# Designing a nanobody against the SOEM-1 SH2 domain

How does a binder settle on a surface where charged and oily groups lie side by side? This site on the SH2 domain of Caenorhabditis elegans SOEM-1 mixes arginines, lysine and acids with nonpolar side chains and exposed backbone. Covering it means stripping water from polar groups, which then need new partners.

Target sequence: YMEQNMNRVEAEKRLENRNLGDYLLRSRGEGSAALSLRATKGVVHIKIEWNGEKWVIGEGPLFRSISSAISFYRRHPLPIRGADHLVLKNQLKPV

Starting nanobody sequence: DVQLQASGGGSVQAGGSLRLSCVASQNLDVFYAMGWYRQVPGSQRERVALIAGSRIDYAGSVEGRFTISRDNAKNSIYLQMNNLKPEDSAVYYCRAIDEDDYWGQGTQVTVSS

The two are predicted to dock like this:
Amino acid sequence: YMEQNMNRVEAEKRLENRNLGDYLLRSRGEGSAALSLRATKGVVHIKIEWNGEKWVIGEGPLFRSISSAISFYRRHPLPIRGADHLVLKNQLKPV
Amino acid sequence: DVQLQASGGGSVQAGGSLRLSCVASQNLDVFYAMGWYRQVPGSQRERVALIAGSRIDYAGSVEGRFTISRDNAKNSIYLQMNNLKPEDSAVYYCRAIDEDDYWGQGTQVTVSS
Repeated sequence: YMEQNMNRVEAEKRLENRNLGDYLLRSRGEGSAALSLRATKGVVHIKIEWNGEKWVIGEGPLFRSISSAISFYRRHPLPIRGADHLVLKNQLKPV
Repeated sequence: DVQLQASGGGSVQAGGSLRLSCVASQNLDVFYAMGWYRQVPGSQRERVALIAGSRIDYAGSVEGRFTISRDNAKNSIYLQMNNLKPEDSAVYYCRAIDEDDYWGQGTQVTVSS
């Protein structure tokens, strides 16, 4: 599931009391999205982009779909300092 | 809003050294990547060095001569440039990345033969 009309401020509010690794996905239009994630020092935001052939989250590997990328980061640490050793946990669903 | 202020550029003879600094307006831990790029007039901006998580990448042309580093307490990244060559002359920009890209204003580096 991907939030269609959520900005980063709203994402931060949704995640501020969630557990480490809880996340949501936000649409940013035109083959672009964001992963918002509860990390140790607050909420971090990571771009998700279509490169014309595959998807990438941040500066990581390429994936055929956003779902494949999410599954990968449920098993592998995210490459950001504020989320070192964190994997993705529960996705927040619409209220 | 994120602001980046780059400084430390200047003129130096070939073989010399310079240290660039980039100060962010906020804590660096919110960015998944930060780095230095450079641009010569008429060309596209090229990556020089990037910190992404625990990974550090350098352009092949600067590897062994340039070192990127980070000081979270000062909200700063640095580029130590040693053994400078005329080919390193460019405007150097710092970059920070979250769901958006943030760029500093740039600092000119000029290396004379």

All structures and outcomes here are computed, with each effect coming from a comparison of predicted interfaces and none from measurement. Numbering runs sequentially along each chain, without an antibody scheme. Every swap is made in the binder, on the running best, and CDR1, CDR2 and CDR3 are its binding loops.

## Round 1

Q: True or false: with valine 30 to arginine and aspartate 101 to glutamate, the binder is predicted to bind less well than the starting design.

A: False; it is predicted to bind better, and becomes the running best. In CDR1, Val30 grazes the target's Val44, whereas Arg30 lies near the like-charged target Arg8. In CDR3, Glu101 loses Asp101's salt bridge to the target's Lys47.

Neither change looks helpful locally, so the gain may arise elsewhere. Binder Tyr32 leaves the target's Glu59, but packs against its His45 and forms a backbone hydrogen bond with its Arg81. Binder Arg55 also bonds to the backbone of target Pro79. Neither swap can be credited alone.

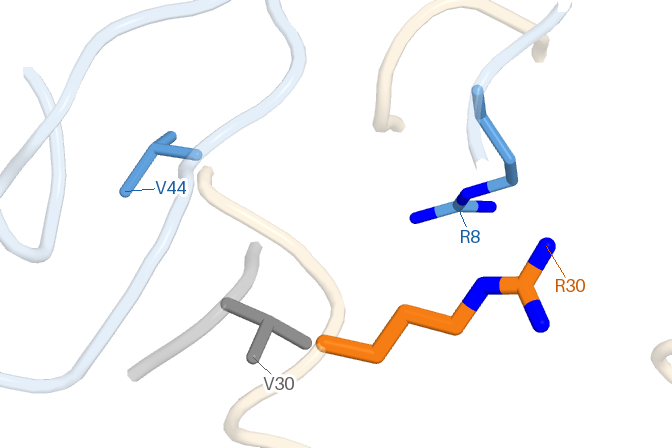
Valine 30 to arginine, with the old side chain gray, the new one orange and the target's Arg8 and Val44 blue. Each close-up shows one of several predicted models, with close polar atoms joined by dashes; the discussion ignores those that don't recur across predictions.

## Round 2

Q: If we introduced glutamate 101 to serine, should we expect the binder to improve?

A: Yes, improvement is expected, and Ser101 is carried forward. Both side chains only brush the target's Lys47, so the contacts leave the gain unexplained. Possibly a small, neutral residue is easier to accommodate than an acid with no firm partner.

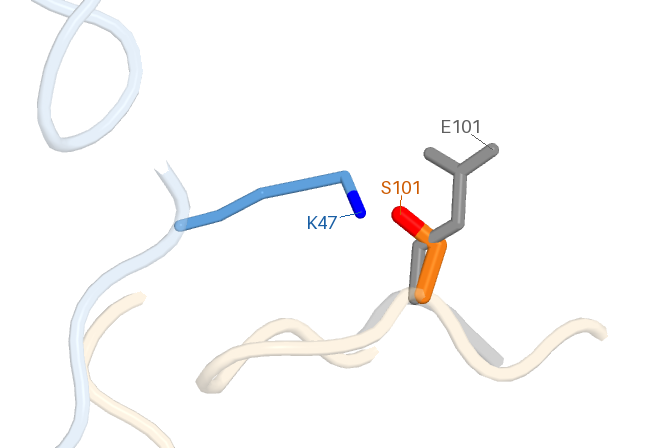
Glutamate 101 to serine, beside the target's Lys47.

## Round 3

Q: How does the variant with isoleucine 97 to threonine and glutamate 99 to aspartate stack up against the running best?

A: Far behind it in predicted binding, so it is dropped. In the running best, CDR3's Ile97 rests against the target's Lys47 and Glu59. Binder Glu99 forms salt bridges with target Arg8 and Arg26, packs against Arg28, Ala34 and His45, and makes backbone hydrogen bonds with His45 and Lys47. The variant cannot be placed reliably. Aspartate keeps the charge but may lack the reach, while threonine offers less nonpolar surface; either could be responsible.

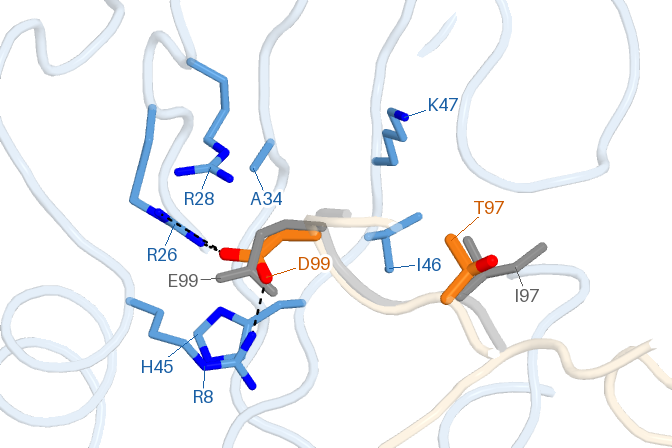
Isoleucine 97 to threonine and glutamate 99 to aspartate, with target residues including Arg8, Arg26, Arg28 and Lys47.

## Round 4

Q: What is your best estimate: do isoleucine 97 to proline and glutamate 99 to arginine strengthen, weaken or preserve binding?

A: They weaken it greatly, by this estimate, and are discarded. No dependable binding arrangement emerges. Arginine would bring positive charge to the target arginines that Glu99 pairs with. Proline, replacing Ile97 against target Lys47 and Glu59, could also distort CDR3.

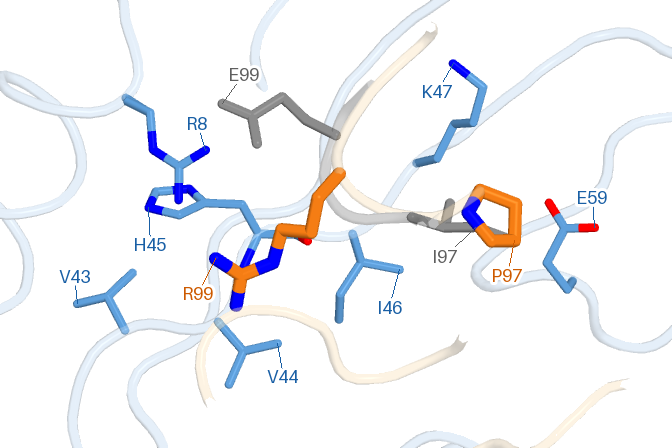
Isoleucine 97 to proline and glutamate 99 to arginine, overlaid on the earlier pose near the target's Arg8, His45, Lys47 and Glu59.

## Round 5

Q: If leucine 50 to phenylalanine and arginine 95 to isoleucine were made, would you call the result a stronger or weaker binder?

A: Much weaker, as predicted, so the running best stands. Leu50 in CDR2 lightly touches the target's Glu59, and Arg95 in CDR3 forms a salt bridge with it. The variant's position on the target is uncertain. Isoleucine cannot replace that charge pair, and phenylalanine may crowd the same acid.

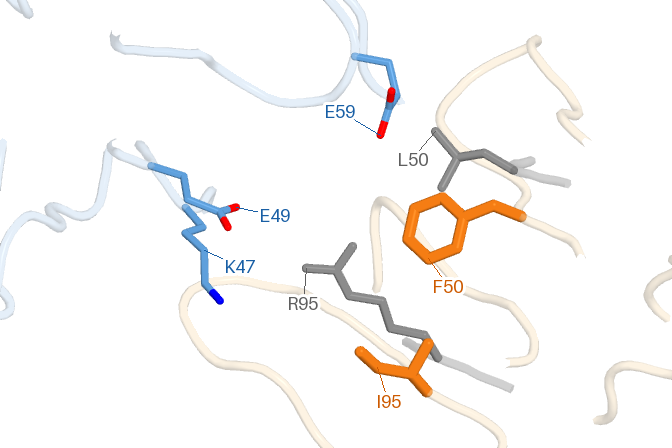
Leucine 50 to phenylalanine and arginine 95 to isoleucine, with the target's Lys47, Glu49 and Glu59.

## Round 6

Q: For arginine 30 to phenylalanine with tyrosine 32 to phenylalanine, which way does predicted binding move?

A: Sharply downward, and neither swap is kept. Binder Arg30 sits near target Arg8. Binder Tyr32 lies against the target's His45, Ile46, Lys47, Gly58 and Ile80, and hydrogen bonds to the backbones of Lys47 and Arg81. The variant finds no convincing placement. Phenylalanine keeps the ring at 32 but lacks the hydroxyl, which may matter, although the swap at 30 could also explain the loss.

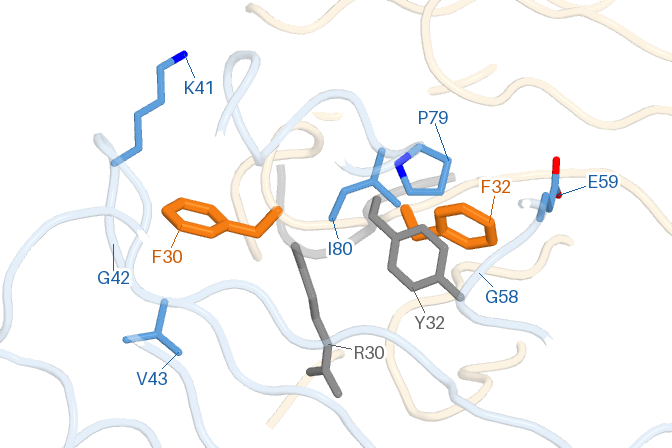
Arginine 30 and tyrosine 32, each to phenylalanine, with target residues including Val43, Gly58 and Ile80.

## Round 7

Q: True or false: with tyrosine 32 to histidine and isoleucine 97 to lysine, the binder is no longer predicted to match the running best.

A: True, it is expected to bind less well and is set aside. Binder His32 still packs against target Ile46, Gly58 and Ile80, but loses tyrosine's hydrogen bonds and its contact with His45 and Lys47.

Binder Lys97 trades packing for a salt bridge to target Glu59, while binder Arg95 loses its own bridge to that acid. Binder Asp29 gains one to target Lys41, but binder Arg55 and Glu99 lose bonds to the target's backbone. The new charge pairs apparently cannot make up for the lost fit.

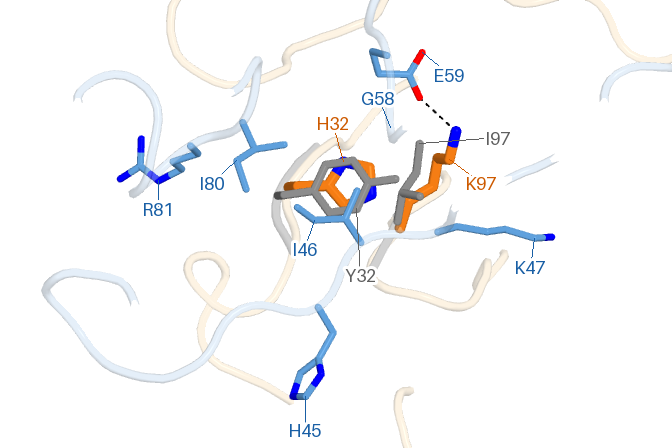
Tyrosine 32 to histidine and isoleucine 97 to lysine, with target residues including Ile46, Lys47, Glu59 and Ile80.

## Round 8

Q: If we introduced leucine 28 to isoleucine and arginine 55 to lysine, should we expect the binder to improve?

A: No, expect a large decline; both are rejected. In CDR1, Leu28 skims the target's Arg81. In CDR2, Arg55 packs against target Pro79 and hydrogen bonds to the backbones of Glu59 and Pro79. Neither replacement holds a lasting contact, and binder Tyr32 and Arg95 lose interactions too. Lysine retains the charge, but probably cannot span backbone oxygens as arginine's broad tip does. The swap at 28 may contribute.

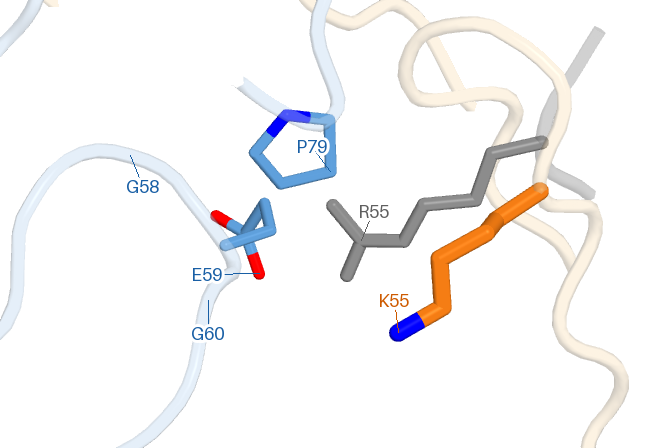
Arginine 55 to lysine, with the target's Gly58, Glu59, Gly60 and Pro79.

## Round 9

Q: How does the alanine 52 to phenylalanine variant stack up against the running best?

A: Far behind in modelled binding, so alanine stays. In CDR2, Ala52 sits at the edge of contact with the target's Pro79, Ile80 and Arg81. Phe52 packs against target Glu59 and Pro79, but binder Tyr32 loses its contact with target His45 and its bonds to the Lys47 and Arg81 backbones. The added bulk seems to unseat a more valuable neighbor.

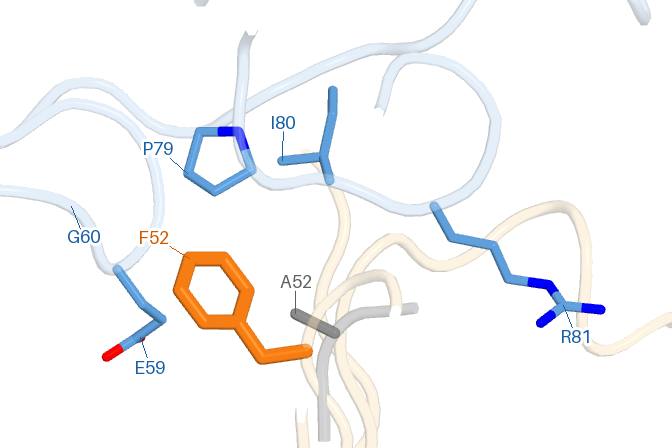
Alanine 52 to phenylalanine, with target residues including Glu59, Pro79 and Arg81.

## Round 10

Q: By your best estimate, do aspartate 29 to asparagine and phenylalanine 31 to tyrosine strengthen, weaken or preserve binding?

A: They weaken it substantially, by this estimate, and are not retained. In CDR1, Asp29's salt bridge to the target's Arg81 becomes a hydrogen bond from neutral Asn29. Binder residue 31 only grazes that arginine with either ring. The lost charge is the likelier cause, though it is not tested alone.

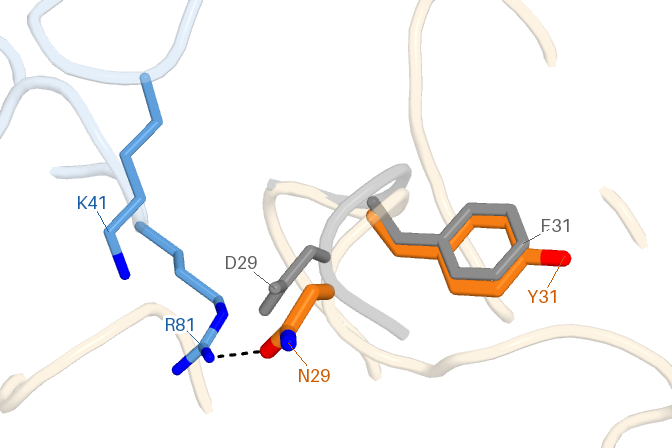
Aspartate 29 to asparagine and phenylalanine 31 to tyrosine, with the target's Lys41 and Arg81.

## Round 11

Q: If aspartate 57 to glutamate and tyrosine 102 to valine were made, would you call the result a stronger or weaker binder?

A: Stronger, according to the prediction, and it becomes the running best. Position 57 in CDR2 has no stable target contact before or after, and Val102 in CDR3 gives up tyrosine's faint touch on target Arg8.

The effect seems indirect. Binder Tyr32 gains packing against target Val44, and binder Arg55 adds a bond to the target's Gly58 backbone. Meanwhile CDR3 sheds some contact with target Lys47 and Arg8, and its Arg95 comes near the like-charged Lys47. Which swap helps is unresolved.

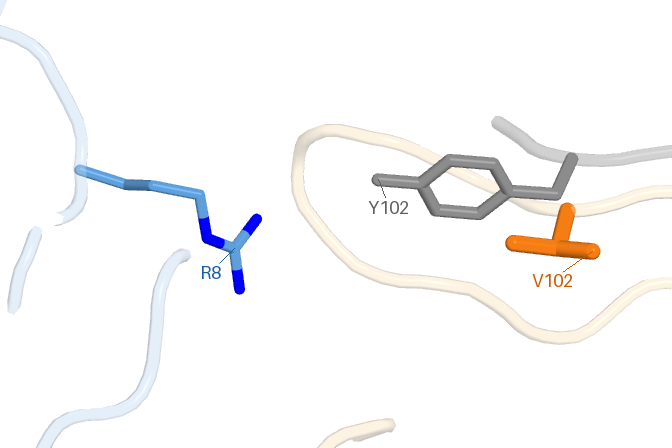
Tyrosine 102 to valine, beside the target's Arg8.

## Round 12

Q: For tyrosine 32 to lysine, what is the direction of any predicted change in binding?

A: Steeply downward, so tyrosine remains. Binder Tyr32 now rests against the target's Val44, His45, Ile46, Gly58 and Ile80, and bonds to the Lys47 and Arg81 backbones. This swap alone leaves the complex without a reliable structure. A flexible, charged chain probably cannot fill a largely nonpolar space as the ring does.

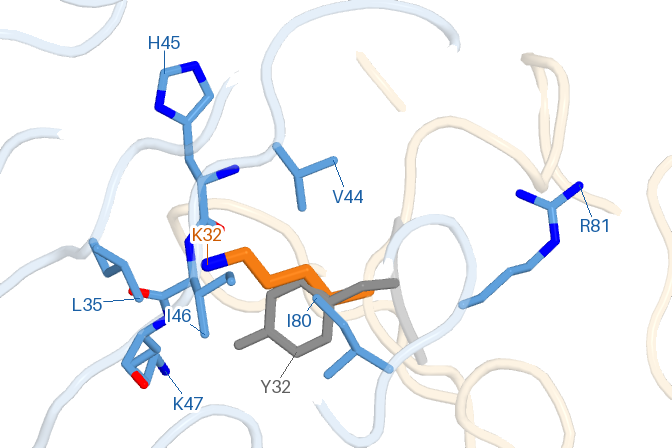
Tyrosine 32 to lysine, overlaid on the earlier pose with target residues including Val44, Ile46, Lys47 and Ile80.

## Round 13

Q: True or false: with arginine 30 to aspartate and glutamate 99 to tyrosine, the binder is predicted to fall short of the running best.

A: True, predicted binding is far weaker, and the pair is dropped. No trustworthy docking emerges. Binder Asp30 might seem a better neighbor than Arg30 for target Arg8, but Tyr99 forfeits Glu99's salt bridges to the target's Arg8, Arg26 and Arg28. That loss is a plausible cause, though the swaps cannot be separated.

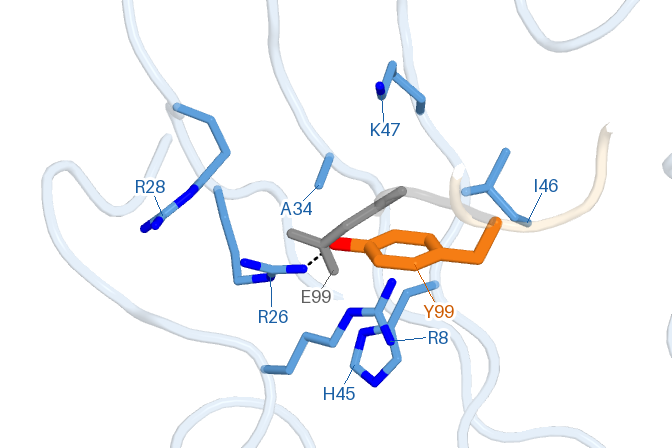
Glutamate 99 to tyrosine, with target residues including Arg8, Arg26, Arg28 and His45.

## Round 14

Q: If we introduced arginine 30 to glycine, should we expect the binder to improve?

A: No, expect a decline; arginine is kept. Glycine removes the positive charge near the target's Arg8 but makes no lasting contact, and binder Tyr32 slips off target Val44. Arg30 may help shape CDR1, with glycine loosening the loop by enough to outweigh any relief from repulsion.

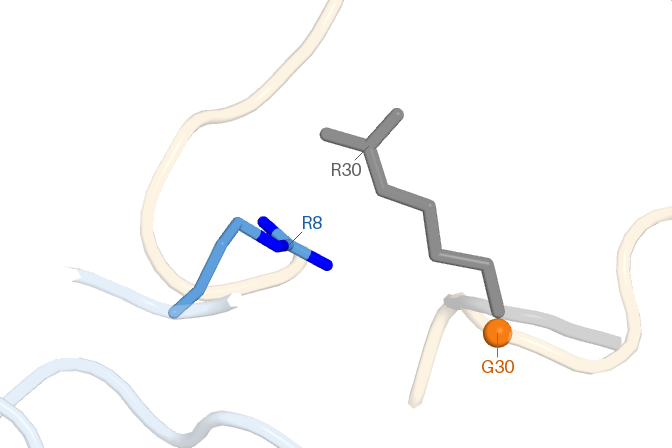
Arginine 30 to glycine, beside the target's Arg8.

## Round 15

Q: How does the variant with aspartate 29 to serine and arginine 30 to aspartate compare with the running best?

A: It is predicted to trail far behind, and is discarded. Its placement is uncertain. Serine cannot reproduce binder Asp29's salt bridge to target Arg81, and moving the acid to position 30, whose arginine lies near target Arg8, does not appear to compensate. Either swap may do the damage.

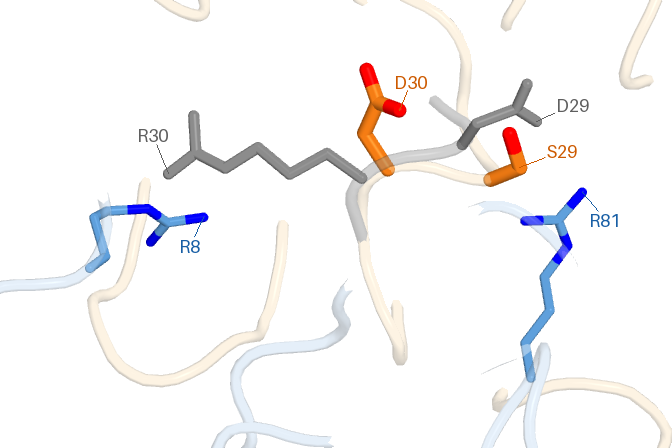
Aspartate 29 to serine and arginine 30 to aspartate, overlaid on the earlier pose with the target's Arg8 and Arg81.

## Round 16

Q: Would you estimate that tyrosine 32 to glutamate and aspartate 100 to tyrosine strengthen, weaken or preserve binding?

A: They weaken it severely, by this estimate, and neither is adopted. The variant has no well-defined position on the target. Binder Glu32 would put a charge where the ring meets target Val44, Ile46 and Ile80, while CDR3 would lose Asp100's salt bridges to target Arg8 and Arg28. Both could be costly.

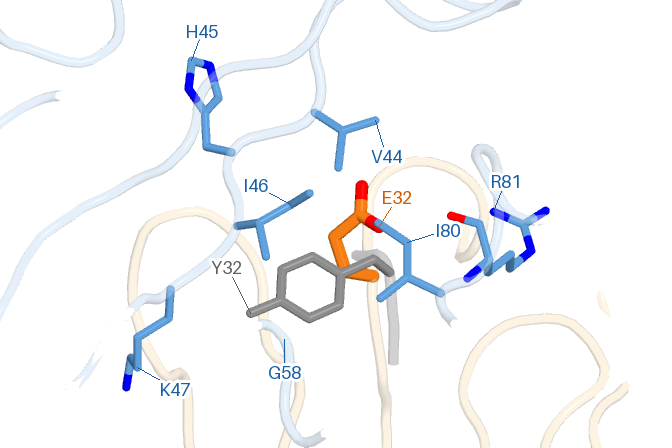
Tyrosine 32 to glutamate, overlaid on the earlier pose with target residues including Val44, Ile46 and Ile80.

## Round 17

Q: If tyrosine 32 to proline and glycine 53 to tyrosine were made, would you predict a stronger or weaker binder?

A: Much weaker in the prediction, leaving the running best unchanged. Again no credible complex emerges. Proline lacks binder Tyr32's ring and hydroxyl, and its backbone cannot donate a hydrogen bond. In CDR2, Gly53 just reaches the target's Arg81, and tyrosine there may be too bulky.

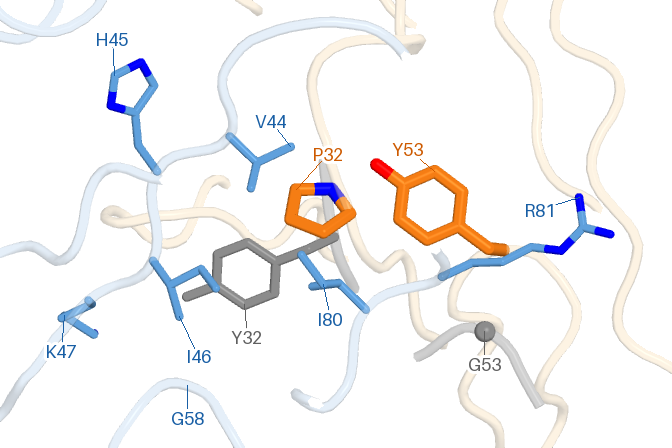
Tyrosine 32 to proline and glycine 53 to tyrosine, with target residues including Ile46, Ile80 and Arg81.

## Round 18

Q: For glycine 53 to asparagine with arginine 55 to lysine, which way does predicted binding move?

A: Far downward, so both are rejected. Where Gly53 only skims target Arg81, Asn53 packs against the target's Ile80, Arg81 and Asp84 and hydrogen bonds to Asp84. Binder Asp29 also gains a salt bridge to target Lys41.

However, binder Lys55 holds only target Glu59, losing arginine's bonds to Gly58 and Pro79. Binder Tyr32 loses target Val44, His45 and the Arg81 backbone bond. As in round 8, lysine at 55 accompanies a poorer seat for Tyr32, though it is never tested alone.

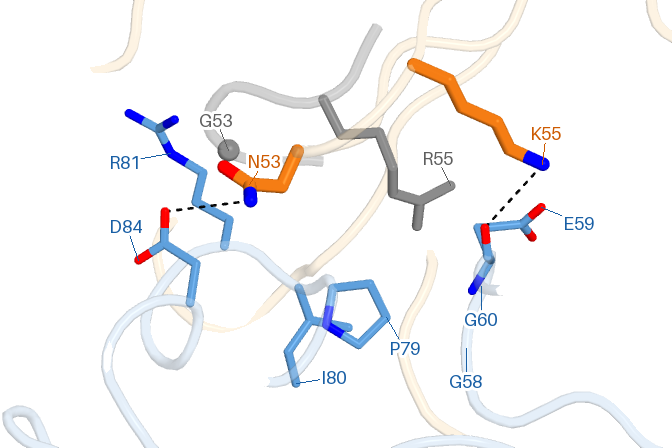
Glycine 53 to asparagine and arginine 55 to lysine, with target residues including Glu59, Pro79, Arg81 and Asp84.

## What this target wants

The overall best is the round 11 design, with a confidently modelled interface and far better predicted binding than the start. It carries valine 30 to arginine, aspartate 57 to glutamate, aspartate 101 to serine (by way of glutamate) and tyrosine 102 to valine.

Final sequence: DVQLQASGGGSVQAGGSLRLSCVASQNLDRFYAMGWYRQVPGSQRERVALIAGSRIEYAGSVEGRFTISRDNAKNSIYLQMNNLKPEDSAVYYCRAIDEDSVWGQGTQVTVSS

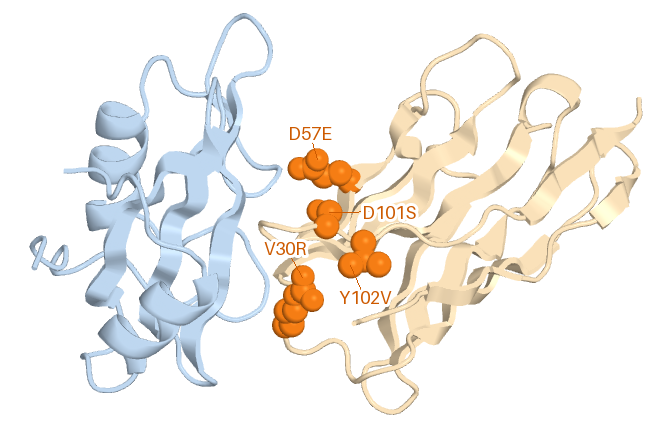
The final complex, with the target pale blue, the binder pale orange and side chains that differ from the start as orange spheres.

The predictions favor tyrosine at binder position 32, with its ring against target Val44, His45, Ile46, Gly58 and Ile80 and hydrogen bonds to nearby backbone. They also favor an acidic CDR3, with Asp98, Glu99 and Asp100 meeting the cluster of target Arg8, Arg26 and Arg28. Binder Asp29 pairs with target Arg81, binder Arg55 grips the backbone at target Gly58, Glu59 and Pro79, and binder Arg47, Leu50 and Ile97 surround target Glu59. Support for positions 29, 55, 97, 99 and 100 comes from paired swaps and is less certain, and Asp98 is never varied.

Around this core, the predictions favor arginine over glycine at 30 despite the neighboring like charge, a small residue at 52, and serine over glutamate at 101. They argue against removing the acids that meet the target's arginines, replacing Tyr32, or gaining new contacts at the cost of that tyrosine's fit.